# Exploring a nanobody's interface with ribosomal protein eL33

The nanobody in this design run covers a patch of eL33, a protein of the large ribosomal subunit, where several strands meet their adjoining loops. The surface mixes hydrophobic side chains, acidic and basic residues, and glycines that leave the backbone exposed.

Target sequence: MAKGVVIQFRRGRKTYTPRHFLIEIGGLKSREEAKKWVGKIVRWKSSGKKEKVISGKISAPHGKKGVVRAIFERGLPGQAIGTEVEIDGT

Starting nanobody: QVQLVESGGGLVQAGDSLRVSCAGSGFPFEDYYMGWFRQAPGKEREFVASILRSGYAFYADSVRGRFTISRDNAESMMYLQMNSLKPEDTAVYYCAASESIELYRGDESYADYWGQGTQVTVSS

The two are predicted to dock like this:
């Protein structure tokens, strides 16, 4: 289980709420290391009275600095930017 | 050996701007999470701002909108631009570095390395 931070949504070409996000994974130092994470499950958990979990998958490395692209099953709320996610299996 | 050296502190008037800098050496700067903390006389050290390796930044509520953290990985430098300074911003400002992303929350227990600090004094 590793931790990441949602740092950006990717603006879609359509009007749909973005499901594509950039995540900075803690401790990842290279693009080659990031490639090993492709396909792993990422989970975002809402704060508040009722915990809501939105799952996604890591789809590709992004850039050089431990950043990956992830596609979630549905759009995260805007306040998810700057919040933690958990990533399965290292 | 790892070194963090702050500079750029000084005496300014309320409403002024000031930029403090942190120079890192002895470690792969671009691989570290970085932050600024400050300590006023007689008070506990408190979080000011942090920055991820990607450049995404976090701020304490008391400085949000007035301070801007940034980093230049090529020069191994981190900066804190402080605008609209208030007397309550008077403190010693410390830079901190960590291999743990957890530093982003402002929990100083995750800091692996500290500088010796630079004094910022804001007079009314």
């Amino acid at each position: 289980m590793a931790k990441g931070v949602v740092i950006q949504f990717r603006r879609g070409r359509k009007t749909y709420t973005p499901r594509h996000f950039l995540i900075e994974i803690g401790g990842l130092k290279s693009r080659e290391e990031a490639k090993k994470w492709v396909g792993k499950i990422v989970r975002w958990k809402s704060s508040g009275k009722k915990e809501k979990v939105i799952s996604g998958k890591i789809s590709a490395p992004h850039g050089k600095k431990g950043v990956v692209r992830a596609i979630f099953e549905r759009g995260l709320p805007g306040q998810a930017i700057g919040t933690e996610v958990e990533i399965d299996g290292t | 050996q790892v070194q963090l050296v702050e500079s750029g502190g000084g005496l300014v008037q309320a409403g002024d701007s000031l930029r403090v800098s942190c120079a890192g050496s002895g470690f792969p700067f671009e691989d570290y999470y970085m932050g600024w903390f400050r300590q006023a006389p007689g008070k506990e050290r408190e979080f000011v701002a942090s920055i991820l390796r990607s450049g995404y930044a976090f701020y304490a509520d008391s400085v949000r909108g007035r301070f801007t953290i940034s980093r230049d990985n090529a020069e191994s430098m981190m900066y804190l631009q402080m605008n609209s300074l208030k007397p309550e911003d008077t403190a010693v400002y410390y830079c901190a570095a960590s291999e743990s992303i957890e530093l982003y929350r402002g929990d100083e227990s995750y800091a692996d390395y500290w500088g010796q600090g630079t004094q910022v004094t804001v007079s009314s």

On the target, the strands contribute K3, V5, I7, E24, I25, V67, G82, T83 and E84, and the loops add G26, G27, L28, K29 and K65. Numbering runs sequentially along each chain, without an antibody numbering scheme.

A script chooses substitutions in the nanobody, and each variant is compared with the template, the best design so far. All structures are modelled, and every gain, loss or lack of change is a computed estimate, not a measurement.

## R53L, Y56F and E102G

What happens when three polar groups are removed together? In CDR2, R53 hydrogen-bonds to the target's E24 and L28 and leans on K65, while Y56 rests on I7, I81 and G82. In CDR3, E102 forms a salt bridge with target K3 but sits near the like-charged E84.

The combination is predicted to boost binding, and it becomes the template. L53 keeps the backbone bond to E24 and the K65 contact, F56 retains only I7, and G102 just grazes K3. The nanobody's Y104 gains a hydrogen bond to the G82 backbone, although L52 loses V5 and R105 loses its bridge to E84. Relief of charge repulsion may help, but no single substitution can take the credit.

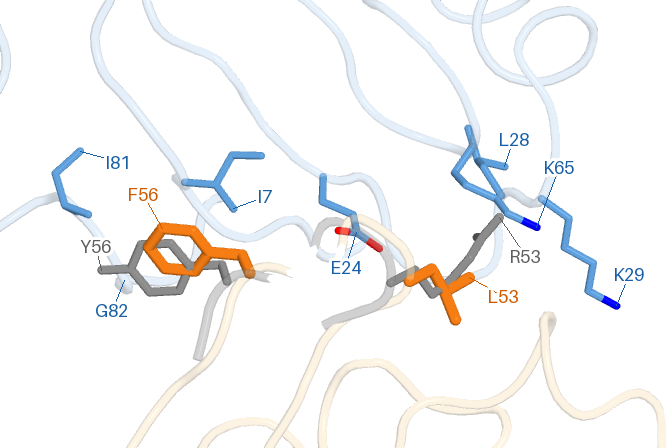
R53L and Y56F near target I7, E24, K65 and G82, with old side chains in gray, new ones in orange and target residues in blue. Only one of the repeated predictions is pictured each time, with dashes for its possible hydrogen bonds; the text follows the consensus of the predictions, so the two can differ.

## D31G, F56K and Y104I

How does the interface respond to a substitution in each CDR? D31 touches the target's K29 and pairs with K65, F56 rests on I7, and Y104 covers V5 and E84 while bonding to G82.

This variant ranks far lower, and the model cannot place it reliably. Removing a salt-bridge partner and two aromatic rings offers several possible causes.

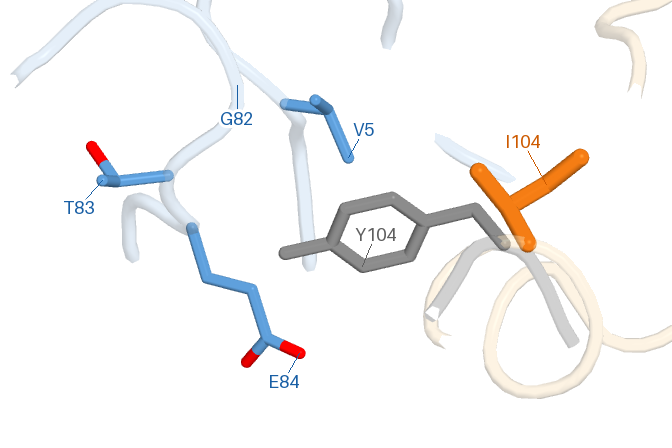
Y104I, laid onto the earlier design's pose, with target V5, G82, T83 and E84.

## L53W

What does tryptophan do at position 53? The template's leucine lies against target K65 and bonds to E24 through its backbone.

Predicted binding weakens sharply, with no dependable pose. Since the long but flexible arginine fits here in the starting design, the rigid bulk of tryptophan is a plausible problem.

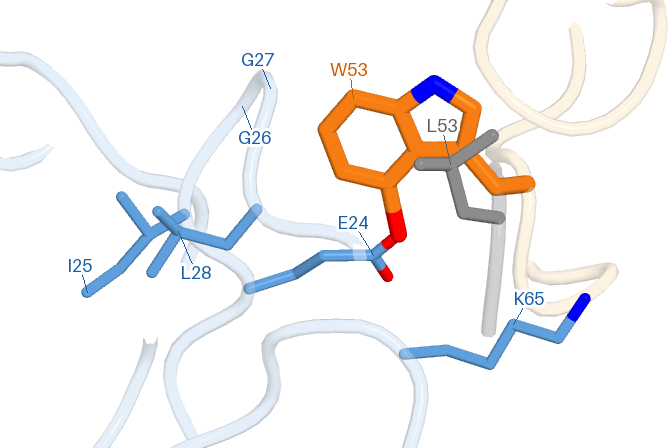
L53W beside target E24, G27, L28 and K65.

## E99S and S109K

Do residues without a direct contact matter? Neither E99 nor S109, both in CDR3, consistently touches the target.

The pair is predicted to strengthen binding and joins the template. S99 and K109 make no lasting contact either, so the contacts do not explain the gain. A more positive net charge or a change in loop shape could contribute.

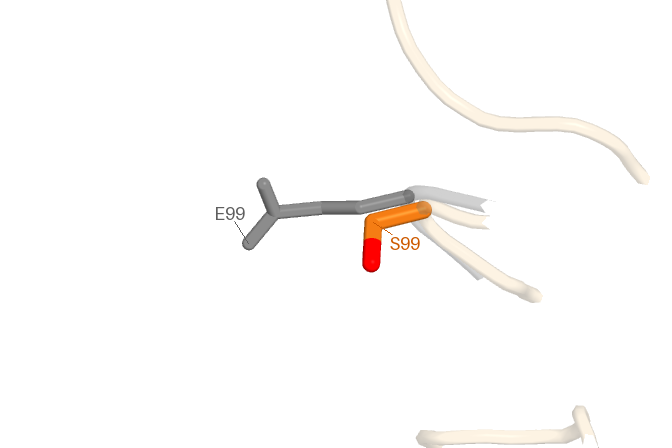
E99S, with no target residue close enough to be drawn.

## L53F and Y104V

What if one site gains a ring while another loses one? L53 makes its backbone bond to target E24, and Y104 spans V5, G82 and E84, with a hydrogen bond to the G82 backbone.

The variant falls far below the template in rank. F53 keeps the backbone bond and L52 picks up I7, but V104 only brushes V5. Valine seems too short to cover tyrosine's patch, though F53 may share the blame.

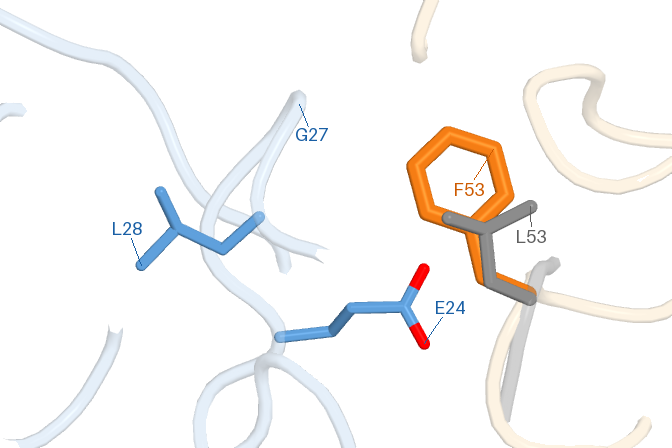
L53F with target E24, G27 and L28.

## Y104R and Y110Q

How do arginine and glutamine compare with two CDR3 tyrosines? Y104 covers the target's V5, G82 and E84, whereas Y110 only skims K3.

Together they are predicted to diminish binding. R104 still reaches V5 and bonds to G82, but it loses E84, which the neighboring R105 now touches. Q110 stays at the fringe of K3. A flexible chain may fill this site less well than a ring, although the two effects cannot be separated.

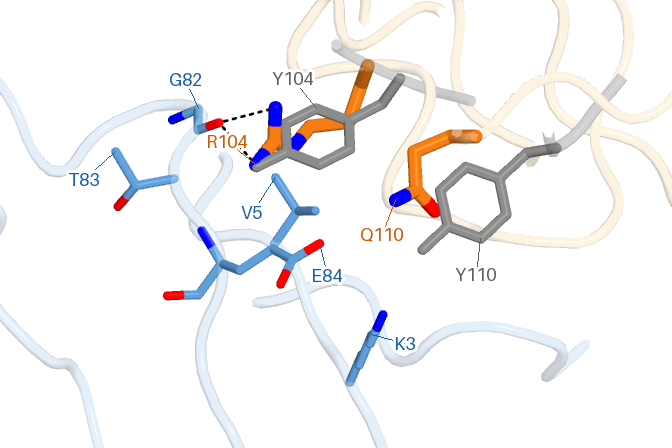
Y104R and Y110Q near target K3, V5, G82 and E84.

## Y104N

What does a small polar residue do at position 104? The tyrosine there lies across target V5, G82 and E84 and hydrogen-bonds to the G82 backbone.

This variant ranks lower. N104 touches only V5. Asparagine can form hydrogen bonds, but it apparently lacks the reach to make this one.

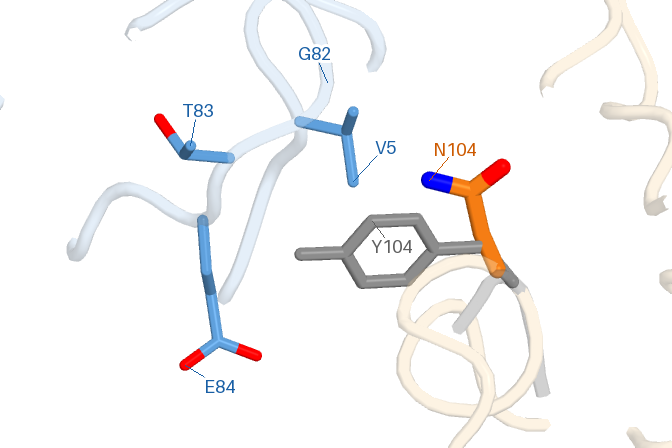
Y104N with target V5, G82, T83 and E84.

## L52D

How does a charge fare at position 52? In the template, this CDR2 leucine sits against the target's E24.

Aspartate is predicted to weaken binding greatly, and no trustworthy pose emerges. It would replace a nonpolar contact with a negative charge beside another negative charge, a likely source of repulsion.

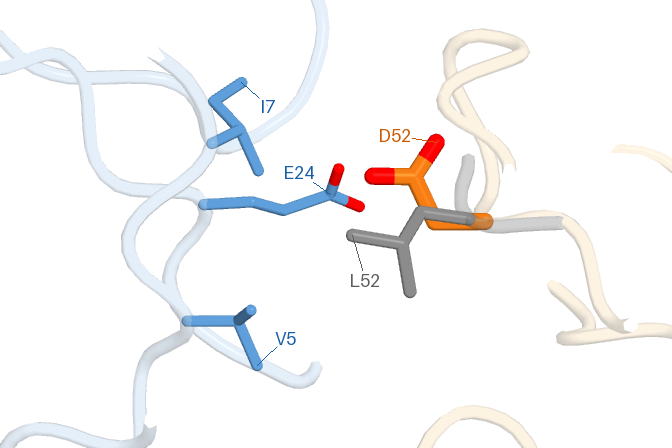
L52D, laid onto the earlier design's pose, with target V5, I7 and E24.

## Y33I and I101L

What follows from two aliphatic replacements? Y33 in CDR1 hydrogen-bonds to the target's G27 backbone, and I101 in CDR3 nestles among K3, V5, E24 and G26.

The ranking drops steeply, and the binder's placement becomes uncertain. Isoleucine has no hydroxyl to offer G27, and leucine branches differently from the residue it replaces. Either could be responsible.

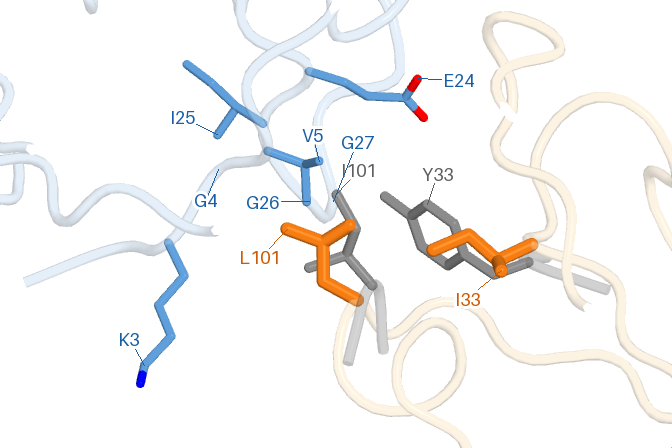
I101L and Y33I near target K3, V5, E24, G26 and G27.

## E30I, D31N and I101V

What happens when CDR1 loses two acids and position 101 shrinks? E30 is at the edge of target K65, D31 touches K29 and forms a salt bridge with K65, and I101 contacts K3, V5, E24 and G26.

The trio is predicted to diminish binding substantially. I30 remains peripheral, N31 keeps K29 but loses the salt bridge, and V101 no longer reaches V5 or E24. The missing charge pair and the reduced packing may both count.

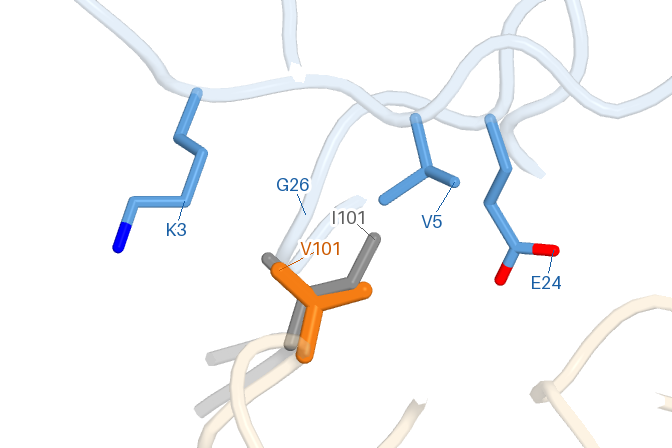
I101V with target K3, V5, E24 and G26.

## F56H

What changes with a polar ring at position 56? The phenylalanine rests on the target's I7.

Histidine ranks higher and is carried into the template. H56 keeps the I7 contact and adds a hydrogen bond to that residue's backbone. Its ring nitrogen can make a bond unavailable to phenylalanine, which probably accounts for the gain.

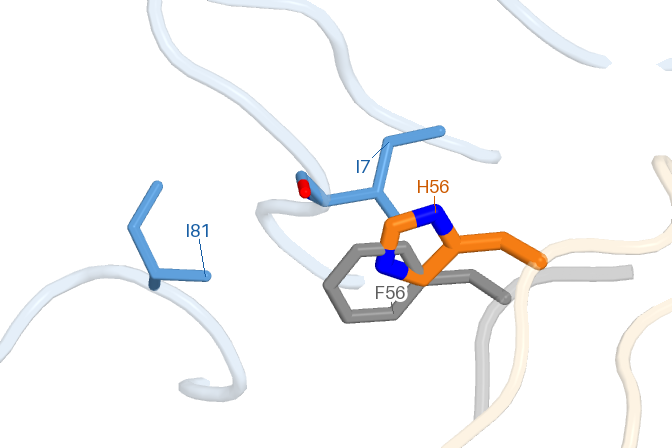
F56H with target I7 and I81.

## Y33R and Y110R

How do two arginines behave near the target's glutamates? Y33 bonds to the target's G27 backbone, and Y110 has only a glancing contact with K3.

A large loss of binding is predicted. R33 forms a salt bridge with E24 and R110 with E84, but the G27 bond disappears, as does the bond from H56 to I7. L53 shifts its packing from K65 to E24, and I101 from E24 to E84. The new charge pairs seem to come at the cost of the existing fit.

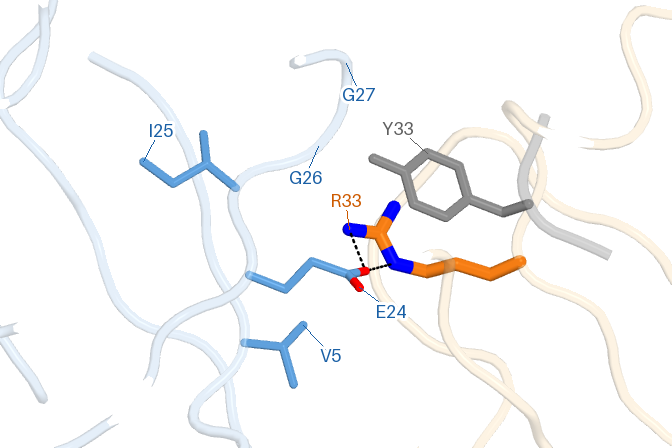
Y33R near target V5, E24, G26 and G27.

## L53R, Y104F and Y110R

What if the original arginine returns alongside two CDR3 substitutions? L53 contacts the target's E24 and K65, Y104 covers V5, G82 and E84 and bonds to G82, and Y110 skims K3.

This combination ranks far lower. R53 turns to G27 and L28, giving up E24 and K65, and R110 pairs with E84. F104 touches V5, G82 and T83 but has no hydroxyl to bond with G82. H56 again loses its bond to I7, so R110, shared with the previous variant, may be shifting the pose.

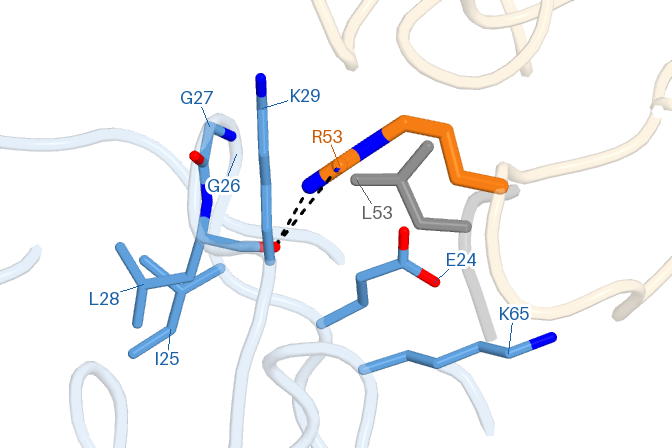
L53R near target E24, G27, L28 and K65.

## L53K and F58Y

How do an added amine and hydroxyl affect CDR2? L53 bonds to target E24 and leans on K65, while F58 lies over V5 and G82.

The pair is predicted to weaken binding severely, and the model settles on no convincing arrangement. Lysine could be repelled by the target's K29 and K65, or the new hydroxyl could be hard to accommodate.

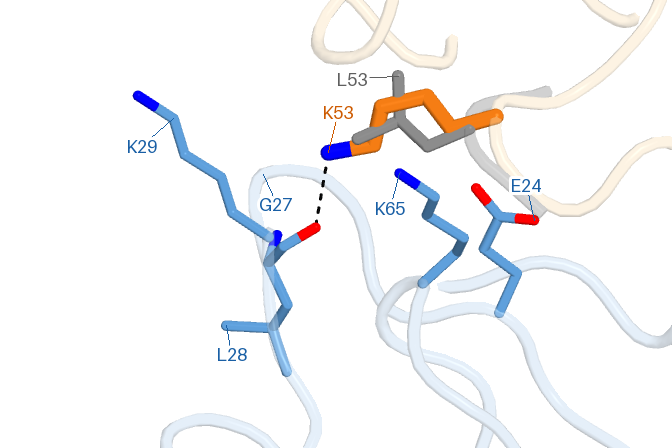
L53K near target E24, L28, K29 and K65.

## L53Y, I101L and Y110Q

What does tyrosine at 53 do in company with two CDR3 substitutions? L53 contacts the target's E24 and K65, I101 sits among K3, V5, E24 and G26, and Y110 grazes K3.

The variant lands far lower in the ranking. Y53 keeps the backbone bond but trades K65 for L28. L101 holds V5 and G26 and gains G4 while losing K3 and E24, and Q110 has no persistent contact. Altered shape at 53, 101 or both is a likely cause.

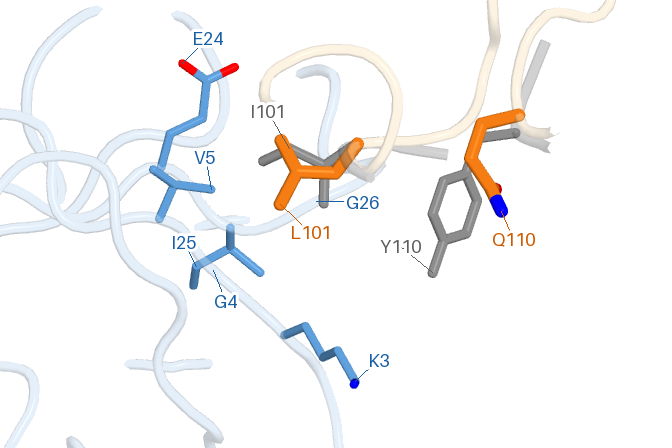
I101L and Y110Q near target K3, G4, V5, E24 and G26.

## Y104I

What does isoleucine at 104 do on its own? The tyrosine spans target V5, G82 and E84 and bonds to the G82 backbone.

It is predicted to diminish binding greatly. I104 touches only V5, and new contacts elsewhere (L52 with I7, F58 with I81, I101 with G4) do not compensate. Asparagine loses the same contacts at a smaller cost, so isoleucine's branched, nonpolar shape may carry an extra penalty.

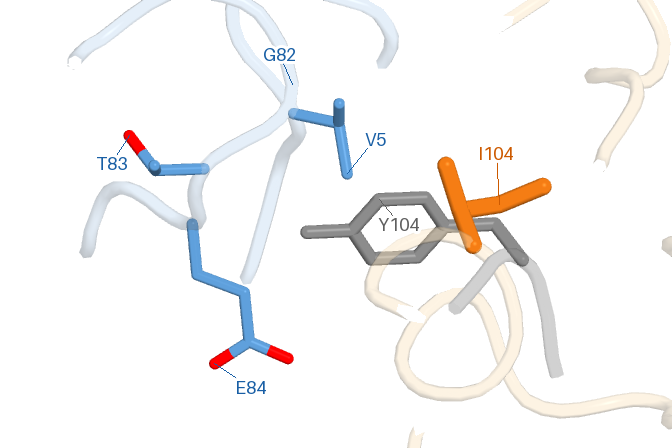
Y104I with target V5, G82, T83 and E84.

## Y33N

How does asparagine compare with tyrosine at position 33? Y33 hydrogen-bonds to the backbone of the target's G27.

Predicted binding falls sharply, leaving no reliable pose. The short amide probably cannot reach G27 or fill the space left by the ring.

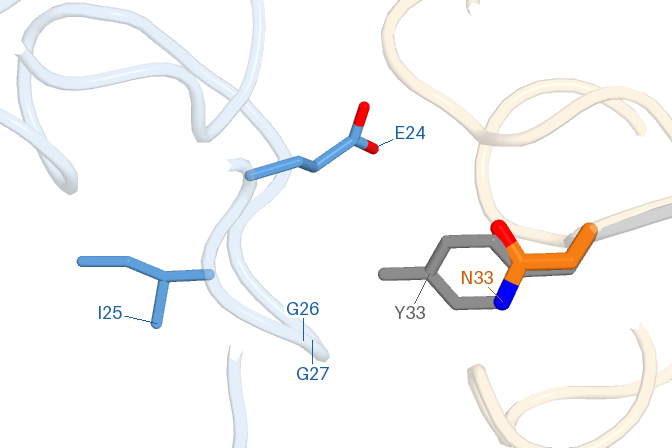
Y33N, laid onto the earlier design's pose, with target E24, I25, G26 and G27.

## L53Y and I101R

What happens when both of these aliphatic residues grow? L53 contacts target E24 and K65, and I101 fits among K3, V5, E24 and G26.

The variant ranks far below the template, with its position on the target unresolved. Arginine would bring a positive charge close to K3 and the hydrophobic V5, while tyrosine may crowd position 53.

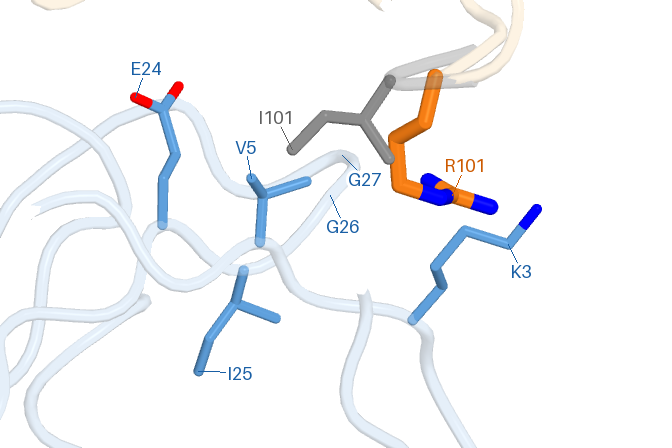
I101R, laid onto the earlier design's pose, with target K3, V5, E24 and G26.

## What this target wants from a binder

The best design is the F56H variant. Relative to the start it carries R53L, Y56H, E99S, E102G and S109K, ranks far higher, and has a confidently predicted interface.

Final nanobody: QVQLVESGGGLVQAGDSLRVSCAGSGFPFEDYYMGWFRQAPGKEREFVASILLSGHAFYADSVRGRFTISRDNAESMMYLQMNSLKPEDTAVYYCAASSSIGLYRGDEKYADYWGQGTQVTVSS

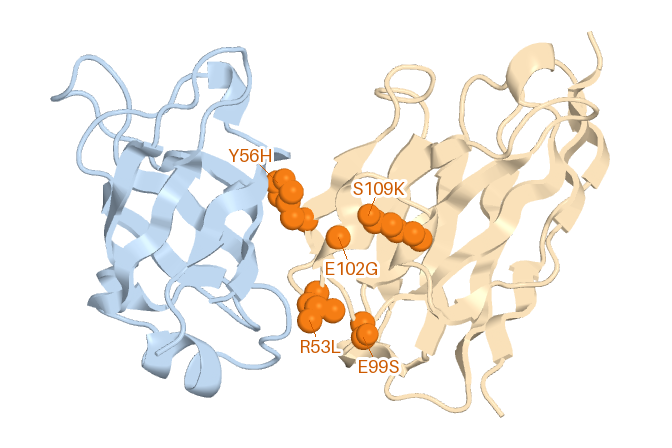
The final complex, with the target in pale blue, the binder in pale orange and side chains that differ from the start as orange spheres.

The predictions favor rings that both cover surface and hydrogen-bond to the target's backbone: Y33 to G27, H56 to I7, and Y104 to G82. Single substitutions support each of these choices. The backbone bonds from L53 and S54 to target E24, along with a further hydrogen bond from S54, complete this network.

Around it, the models favor nonpolar side chains of moderate size: L52 against target E24, L53 against K65, F58 over V5 and G82, and I101 among K3, V5, E24 and G26. The acidic D31 pairs with a target lysine, K29 in the final model. Evidence for positions 31, 58 and 101 is less direct, since they change only in combinations, and S54 is never varied.

The predictions argue against an acid at 52, a bulky aromatic at 53, and shorter residues at 33 or 104. Arginines that add salt bridges to the target's glutamates appear in much lower-ranked variants, where existing backbone hydrogen bonds are lost. On this surface, the computed results favor keeping those bonds and the close fit around them.